Designing a minibinder against a class II aldolase/adducin family protein

The surface in question belongs to a class II aldolase/adducin family protein from Alicyclobacillaceae: an exposed strand, with a short helix near the start of the chain and a later helix close by. A 65-residue minibinder was modelled across it. None of these binders was made or tested, and all structures and outcomes were computed.

The target sequence: MHAAVYRERASVGSVIHTHAPHATVFAVAHQPIPIVYEPLVRFGVTETIPVVPWAPRGSDASVNGIIDIVKGHPGVSAVLLANHGVLMFSRSPVEAVQLLATLDEAAELILNARLIGGEKPLPNEAFGQIEQRMREFAGAEK

The starting binder: MRYSARVFDDDGLRILEVRASDGPRDAELDWLLAPDDDLEEMLVVVRRAARRAVDASLSDFVRNR

The two are predicted to dock like this:
């Protein structure tokens, strides 16, 4: 299963699968996770987390479903496996765990925000502005 | 906590796979190995990462009780 991801996306060095409870709610609900939480954007996560349709675990249909989504979303950092859990792509195992924790925190915040009126999107220009700010920090820390 | 690790080849890719579980919580974490990676060093890193992933899930599980 995970080998196909490495073949499709050369930037991926690590893949984690888990049943993170808040992100998995979105998988059970068949709802993408929107990127509205600035800490995710600081990690470079800028694309909505899509839902891969359910298929039997380990089946060709399951693998093909994952790859189809990854092909259609070149910058995506994770996918939700419908009714199952989350699959996250990263450069290393340490980064994978940091992203997992941050994504699940974002999912929890969105679920709670929907109780008080729903989450609001980041301004369109925010992704570029955050990315530029992070590059400046990296350059200054030489 | 239960822990297993293996290295395998999948059509030319050499992958270190670690699974960690603690009751109903589990995580599967892979690392694509480069040809000159030191397996013992990589295993230490991946085991720690997998344990943290399970611990984070367990913490959320307890919080929701």
């Amino acid at each position: 299963m995970h080998a196909a991801v490495y073949r499709e996306r050369a930037s991926v060095g690590s893949v984690i699968h888990t049943h993170a409870p808040h992100a998995t709610v979105f998988a059970v609900a068949h709802q993408p996770i929107p990127i509205v939480y600035e800490p995710l954007v600081r990690f470079g996560v800028t694309e909505t987390i899509p839902v891969v349709p359910w298929a039997p675990r380990g089946s060709d249909a399951s693998v093909n479903g994952i790859i189809d989504i990854v092909k259609g979303h070149p910058g995506v950092s994770a996918v939700l496996l419908a009714n199952h859990g989350v699959l996250m792509f990263s450069r290393s195992p340490v980064e994978a765990v940091q992203l997992l924790a941050t994504l699940d925190e974002a999912a929890e915040l969105i679920l709670n925000a929907r109780l008080i009126g729903g989450e609001k999107p980041l301004p369109n220009e925010a992704f570029g502005q955050i990315e530029q700010r992070m590059r400046e920090f990296a350059g200054a820390e030489k | 906590m239960r822990y297993s690790a293996r290295v395998f080849d999948d059509d030319g890719l050499r992958i270190l796979e670690v699974r960690a579980s603690d009751g109903p919580r589990d995580a599967e974490l892979d690392w694509l190995l480069a040809p000159d990676d030191d397996l013992e060093e990589m295993l230490v890193v991946v085991r720690r990462a997998a344990r943290r992933a399970v611990d984070a899930s367990l913490s959320d599980f307890v919080r929701n009780r």

At the start, the binder's third strand paired with the target's strand through backbone hydrogen bonds to target Gly13, Val15 and His17. Its first two strands met target Ala3, Tyr6 and Arg7, and its helix lay against target Pro93. A script chose the changes, all in the binder, and made each trial from the running best.

Trial 1. Aspartate 11 went to glutamate and leucine 32 to phenylalanine. Asp11 had formed a salt bridge with target Arg7, and Leu32 had rested on target Tyr6 and Gly13. Engineered into the running best, the pair loosened predicted binding. Glu11 kept the bridge and Phe32 reached target His2 and Val12 as well, but binder Asp10 lost its hold on the target. The larger side chains may have displaced their neighbours.

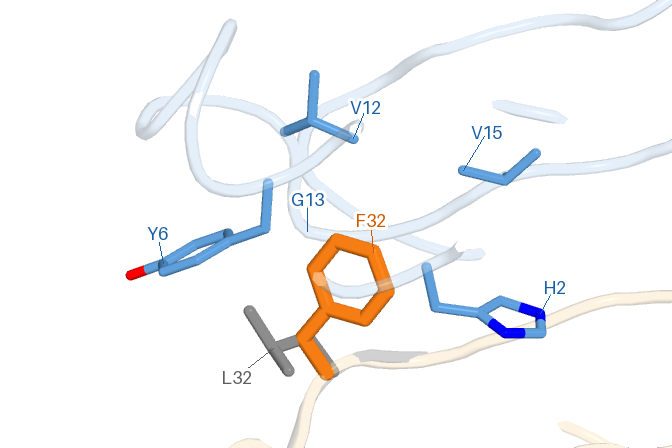
Leucine 32 to phenylalanine near target His2, Tyr6, Val12 and Gly13, with the old side chain gray, the new one orange and target residues blue. Each close-up shows one of several predicted models, with close polar atoms joined by dashes; only those that persist from model to model count as bonds in the text.

Trial 2. Arginine 63 went to histidine, in a tail position with no lasting contact with the target. With this change, predicted binding came out about equal to the running best. The histidine found no steady partner either, which probably explains the indifference.

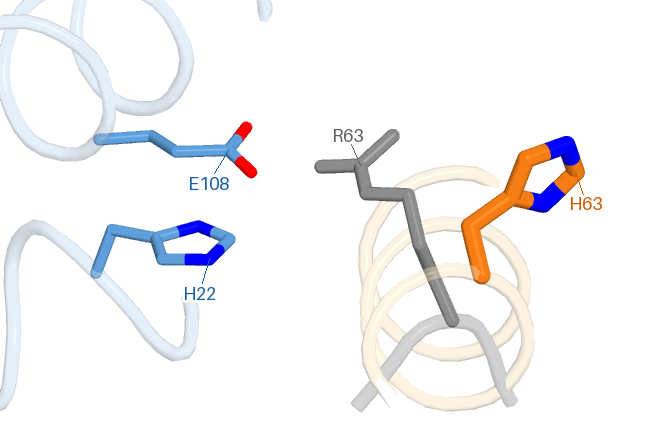
Arginine 63 to histidine, with target His22 and Glu108.

Trial 3. Alanine 27 went to tyrosine and valine 46 to threonine. Ala27, on the pairing strand, had grazed target His17 and Thr18, while Val46, in the helix, had leaned on target Pro93. The binder bearing both underperformed the running best in the prediction, and could not be placed reliably. The ring may have been too large, or the threonine too polar for the proline.

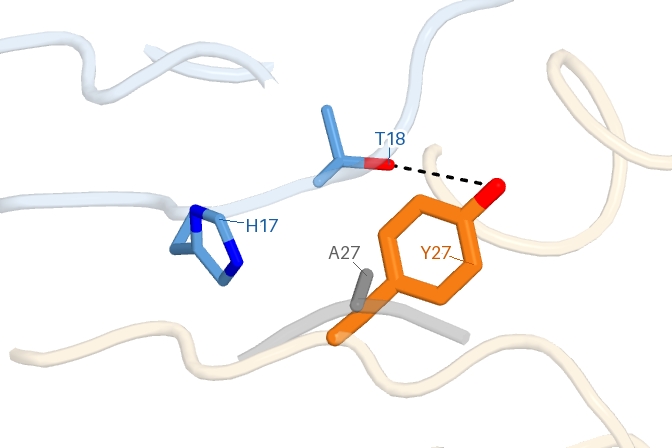
Alanine 27 to tyrosine, beside target His17 and Thr18.

Trial 4. Glutamate 28 went to arginine and asparagine 64 to serine. Glu28 had paired its backbone with target His17, and Asn64 had no regular partner. Per the model, binding moved downward from the running best. The backbone pairing survived, but binder Asp26 lost its hydrogen bond to target His19, and Asp10 its salt bridge to target Arg7. The charge reversal may have unsettled the fit.

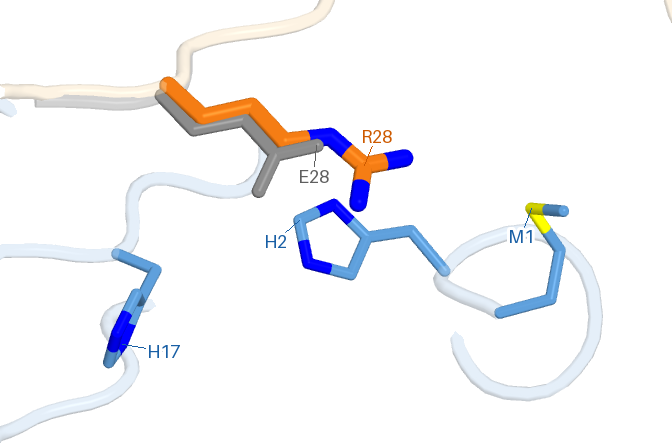
Glutamate 28 to arginine, with target Met1, His2 and His17.

Trial 5. Alanine 27, lightly touching target His17 and Thr18, went to serine. This variant's predicted binding was weaker than that of the running best. Serine made the same faint contact, and the bond from binder Asp26 to target His19 disappeared. A hydroxyl here perhaps gave up water without finding a partner.

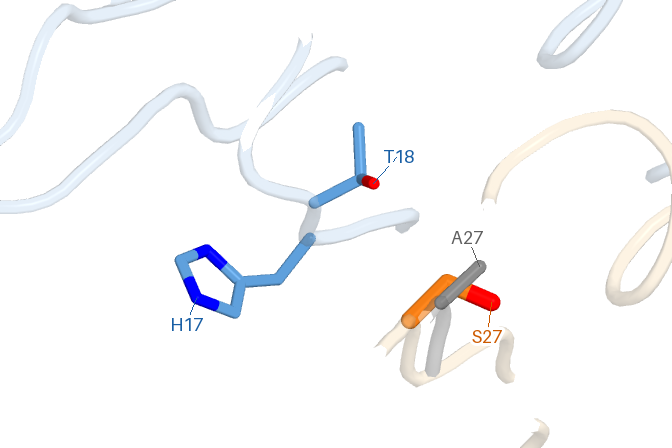
Alanine 27 to serine, next to target His17 and Thr18.

Trial 6. Alanine 27 went to valine and leucine 32 to asparagine. The alanine had only brushed the target's strand, and the leucine had covered target Tyr6 and Gly13. Together the changes tightened predicted binding, and both were carried forward. Val27 settled against target Ile16 and Thr18, while Asn32 kept the Tyr6 contact and the backbone bond to Gly13. Valine favors strands and suits a nonpolar neighbour, though neither change was tested alone.

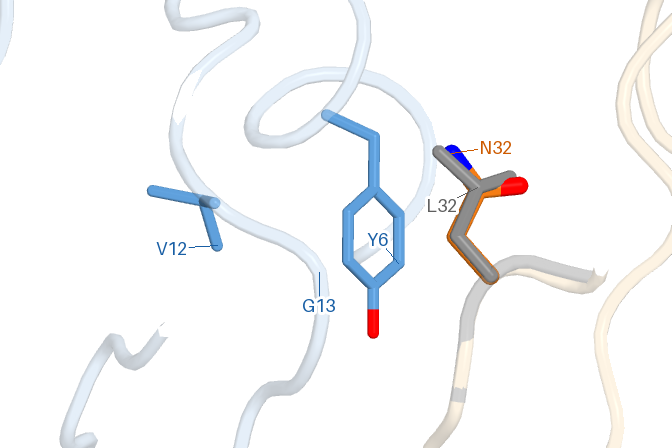
Leucine 32 to asparagine, with target Tyr6, Val12 and Gly13.

Trial 7. Leucine 29 went to phenylalanine and alanine 53 to glutamate. Leu29 had sat against target Ile16 and Pro93, and Ala53 against target Val97. With these changes, predicted binding came out far weaker than for the running best, and no dependable complex emerged. Either a rigid ring or a charge could plausibly disrupt this close nonpolar packing.

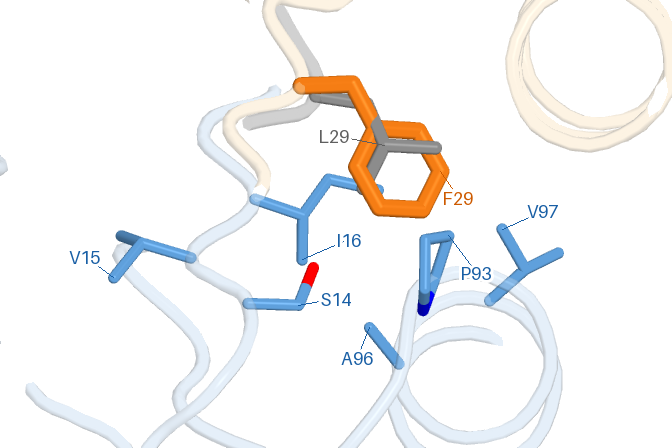
Leucine 29 to phenylalanine, among target Ile16, Pro93, Ala96 and Val97.

Trial 8. Glutamate 28 went to lysine and phenylalanine 61 to leucine. Glu28 had touched target His2 and paired with target His17, whereas Phe61 had no stable contact. In the model, this binder performed like the running best, which stayed in place. Lys28 left His2 but kept the backbone pairing, and binder Trp31 gained target Gly13 and Ser92. Positive charge at 28 was therefore not enough to explain trial 4.

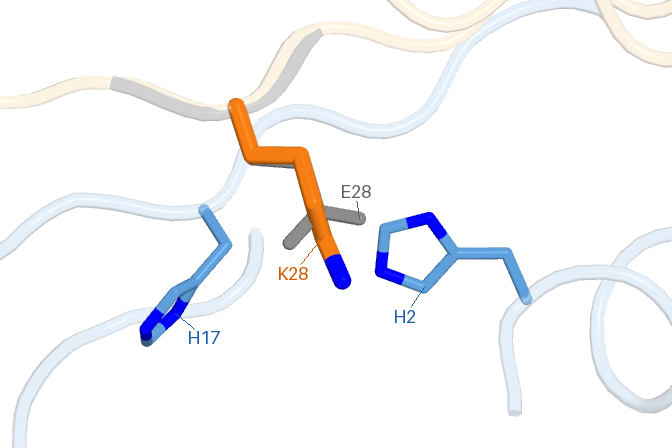
Glutamate 28 to lysine, near target His2 and His17.

Trial 9. Aspartate 30 went to asparagine and asparagine 32 to serine. Asp30 had hydrogen-bonded to target His2, Ser14 and Val15 and lain against target Tyr6, which Asn32 also touched. Per the model, binding moved sharply downward. Most local contacts persisted, although binder Asp10 let go of target Arg7. The contacts hardly explain so large a fall, and the missing charge at 30 is one possible cause.

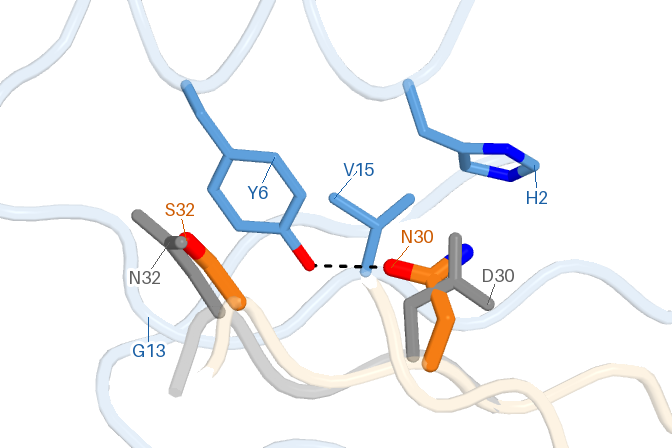
Aspartate 30 to asparagine and asparagine 32 to serine, with target His2, Tyr6, Gly13 and Val15.

Trial 10. Isoleucine 15, packed against target Ala3 and Tyr6, went to lysine. Predicted binding for this variant was much weaker than that of the running best, and its position on the target was uncertain. A charged side chain was probably a poor cover for that methyl group and aromatic ring.

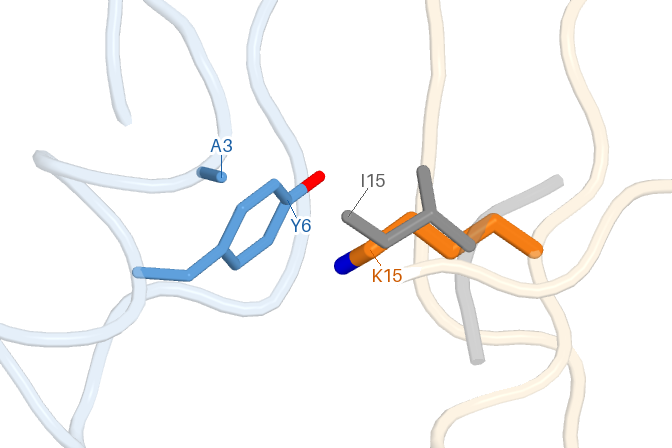
Isoleucine 15 to lysine, facing target Ala3 and Tyr6.

Trial 11. Aspartate 30 went to isoleucine and valine 45 to alanine. Asp30 had bonded to target His2 and lain against target Tyr6, while Val45 had just skimmed target Val94. Built into the running best, the pair greatly loosened predicted binding, leaving no trustworthy arrangement. Isoleucine's side chain cannot hydrogen-bond to a histidine, a likely cost, although the helix change may have contributed.

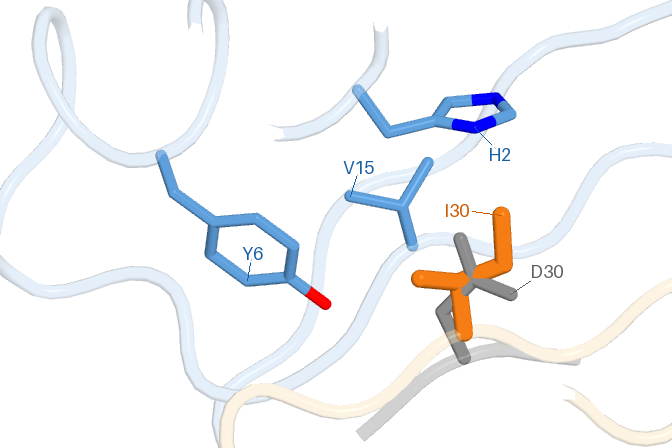
Aspartate 30 to isoleucine, with target His2, Tyr6 and Val15.

Trial 12. Aspartate 30, with the same contacts to target His2 and Tyr6, went to glutamate. Predicted binding came out stronger, and this became the running best. Glu30 hydrogen-bonded to both His2 and Tyr6 and kept its backbone bonds. The extra methylene apparently let the carboxylate reach both partners. The gain came even though binder Asp10 lost its salt bridge to target Arg7.

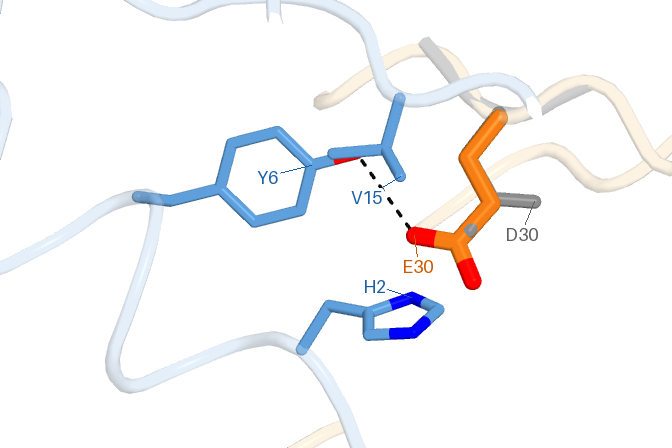
Aspartate 30 to glutamate, with target His2, Tyr6 and Val15.

Trial 13. Tryptophan 31 went to tyrosine and phenylalanine 61 to tryptophan. Trp31 had spanned target Gly13, Ser92 and Pro93, and Phe61 had stayed largely clear of the target. The resulting binder was predicted to perform like the running best, and was set aside. Tyr31 held only Pro93, and Trp61 grazed target Pro21. A ring against Pro93 seemed sufficient.

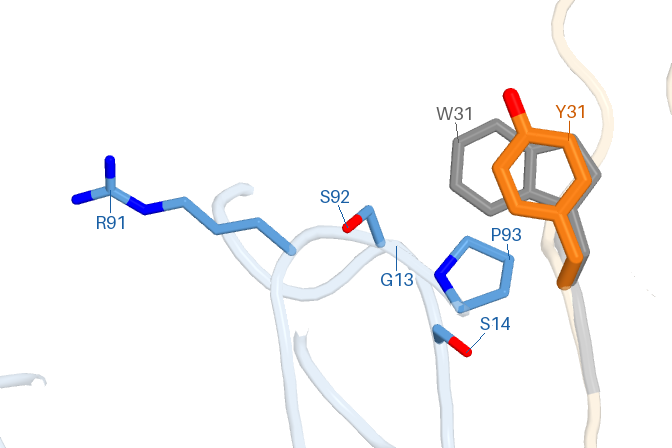
Tryptophan 31 to tyrosine, near target Gly13, Ser92 and Pro93.

Trial 14. Methionine 42 went to alanine and alanine 49 to glutamate, both in the helix. Met42 had no persistent target contact, and Ala49 had touched target Pro93. Per the model, binding moved upward, and both changes were kept. Glu49 extended to target Val94, and Ala42 remained out of contact. Binder Asp10 regained its bridge to target Arg7 as Asp11 lost its own. Glutamate's carbon chain may have added packing, but the credit cannot be divided.

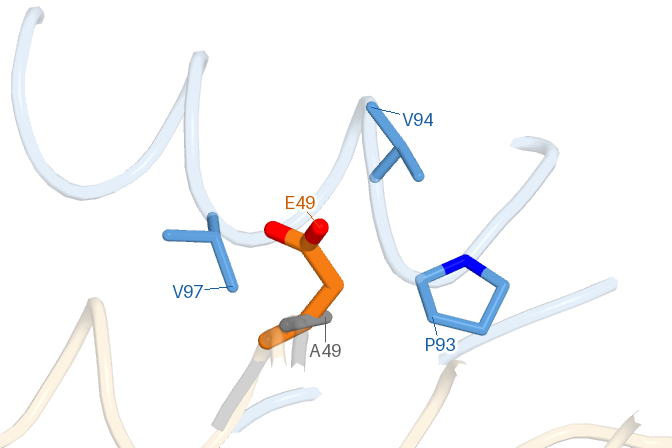
Alanine 49 to glutamate, with target Pro93, Val94 and Val97.

Trial 15. Alanine 56, a helix residue without a steady target partner, went to valine. Here predicted binding was weaker than that of the running best, even though Val56 reached target Ala101. The new contact did not explain the loss. The branched side chain may have crowded the space between the helices.

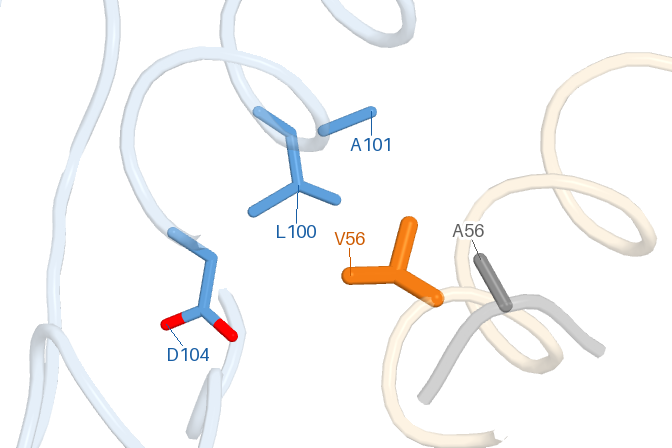
Alanine 56 to valine, near target Leu100, Ala101 and Asp104.

Trial 16. Aspartate 10 went to leucine and isoleucine 15 to phenylalanine. Asp10 had touched target Ala3 and bridged to target Arg7, while Ile15 had covered target Met1, Ala3 and Tyr6. Introduced together, they loosened predicted binding. Leu10 kept only Ala3 and Phe15 only Tyr6, and binder Leu13 came away from the target. Although Asp11 took over the salt bridge, the fit around this target helix had probably deteriorated.

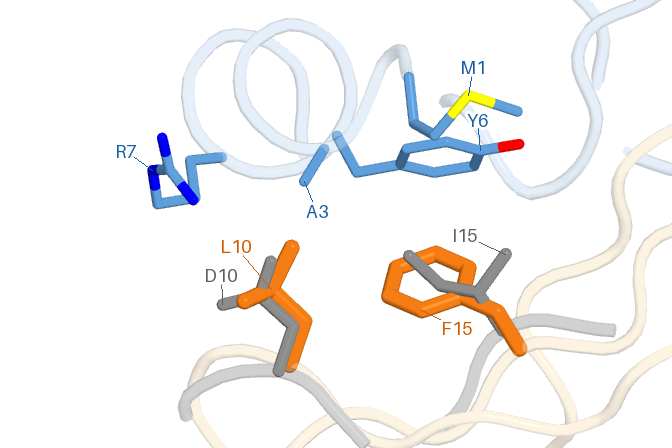
Aspartate 10 to leucine and isoleucine 15 to phenylalanine, with target Met1, Ala3, Tyr6 and Arg7.

Trial 17. Leucine 13 went to glutamate and aspartate 60 to leucine. Leu13 had rested on target Ala3 and Arg7, and Asp60 had no consistent contact. With the pair, predicted binding came out weaker than for the running best. Glu13 made no lasting contact, despite the nearby arginine. Leu60 met target Pro21, His22 and Asp104, but that seemingly did not repay the lost packing.

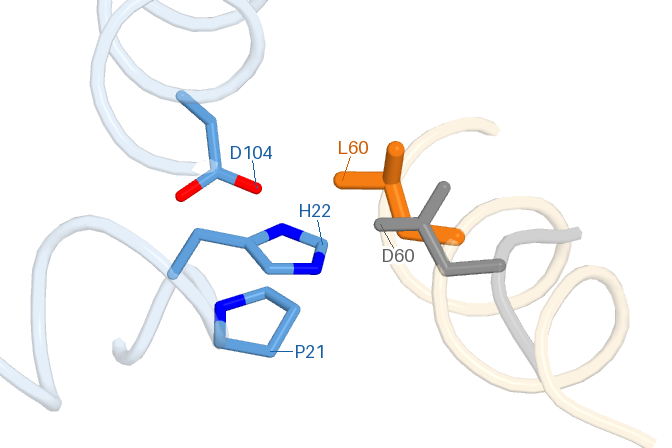
Aspartate 60 to leucine, with target Pro21, His22 and Asp104.

Trial 18. Tryptophan 31, now resting only on target Pro93, went to tyrosine by itself. This binder matched the running best in the model, and the tryptophan stayed. Tyr31 kept the proline contact, suggesting that either ring could serve.

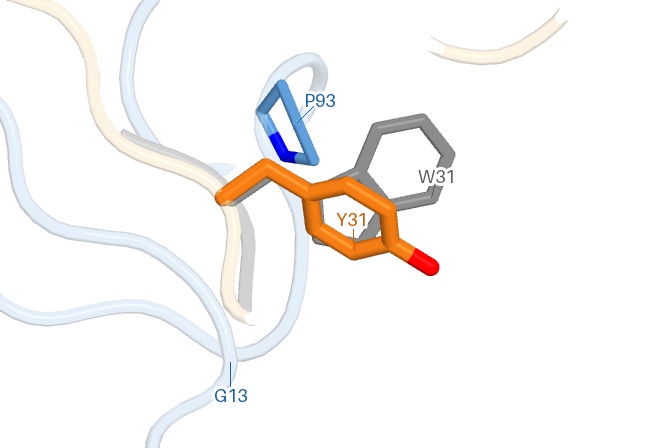
Tryptophan 31 to tyrosine, with target Gly13 and Pro93.

Trial 19. Alanine 53 went to glycine and alanine 56 to valine. Ala53 had packed against target Val97, and Ala56 had no firm contact. Per the model, binding moved neither up nor down, so the running best stood. Gly53 only brushed target Thr18 and Val97, while Val56 lay on target Leu100 and Ala101. Since valine alone had been unfavorable, the glycine may have made room for it.

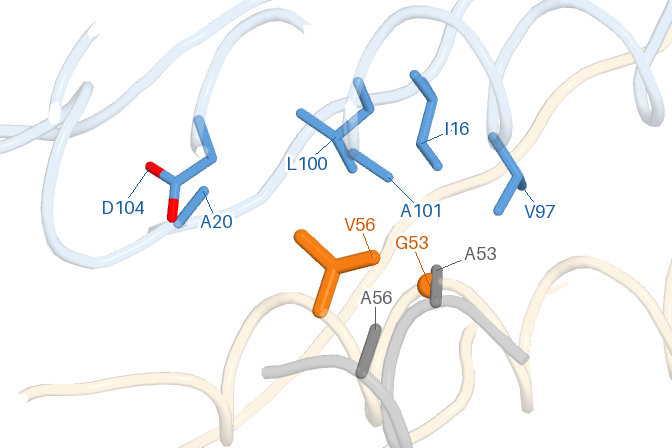
Alanine 53 to glycine and alanine 56 to valine, with target Val97, Leu100 and Ala101.

The overall best was the design from trial 14, carrying Val27, Glu30, Asn32, Ala42 and Glu49. Its modelled interface was confident, and its predicted binding far exceeded that of the start.

Its sequence: MRYSARVFDDDGLRILEVRASDGPRDVELEWNLAPDDDLEEALVVVRREARRAVDASLSDFVRNR

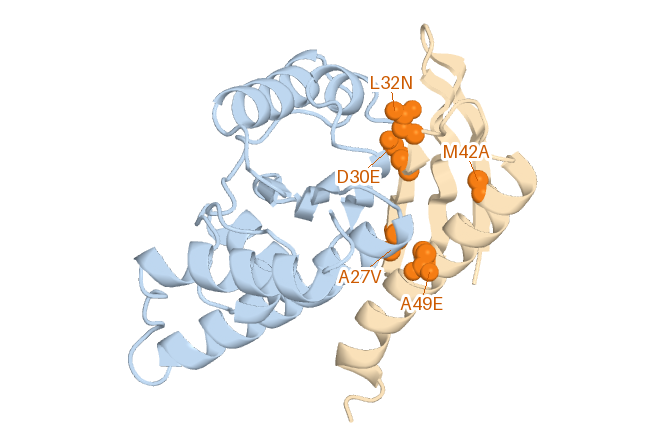
The whole final complex, with the target pale blue, the binder pale orange and the side chains that differ from the start as orange spheres.

What did this target want? The predictions favored a binder strand paired with target Gly13, Val15 and His17, with an acid at binder position 30, preferably a glutamate reaching target His2 and Tyr6. That was the only gain traced to a single change. Along the same strand they favored valine at 27 and leucine at 29 against target Ile16, tryptophan or tyrosine at 31 against target Pro93, and asparagine at 32 beside target Tyr6.

On either side, they favored aliphatic residues at binder 13 and 15 over the target's first helix, an acid near target Arg7, and binder Val46, Glu49 and Ala53 along target Pro93, Val94 and Val97. Changes tried at 61 and 63 mattered little.

They argued against lysine at 15, serine at 27, and valine at 56 with alanine still at 53. On the less certain evidence of paired changes, they also disfavored charge at 13 or 53, losing the acid at 30, and aromatic rings at 15, 27, 29 or 32.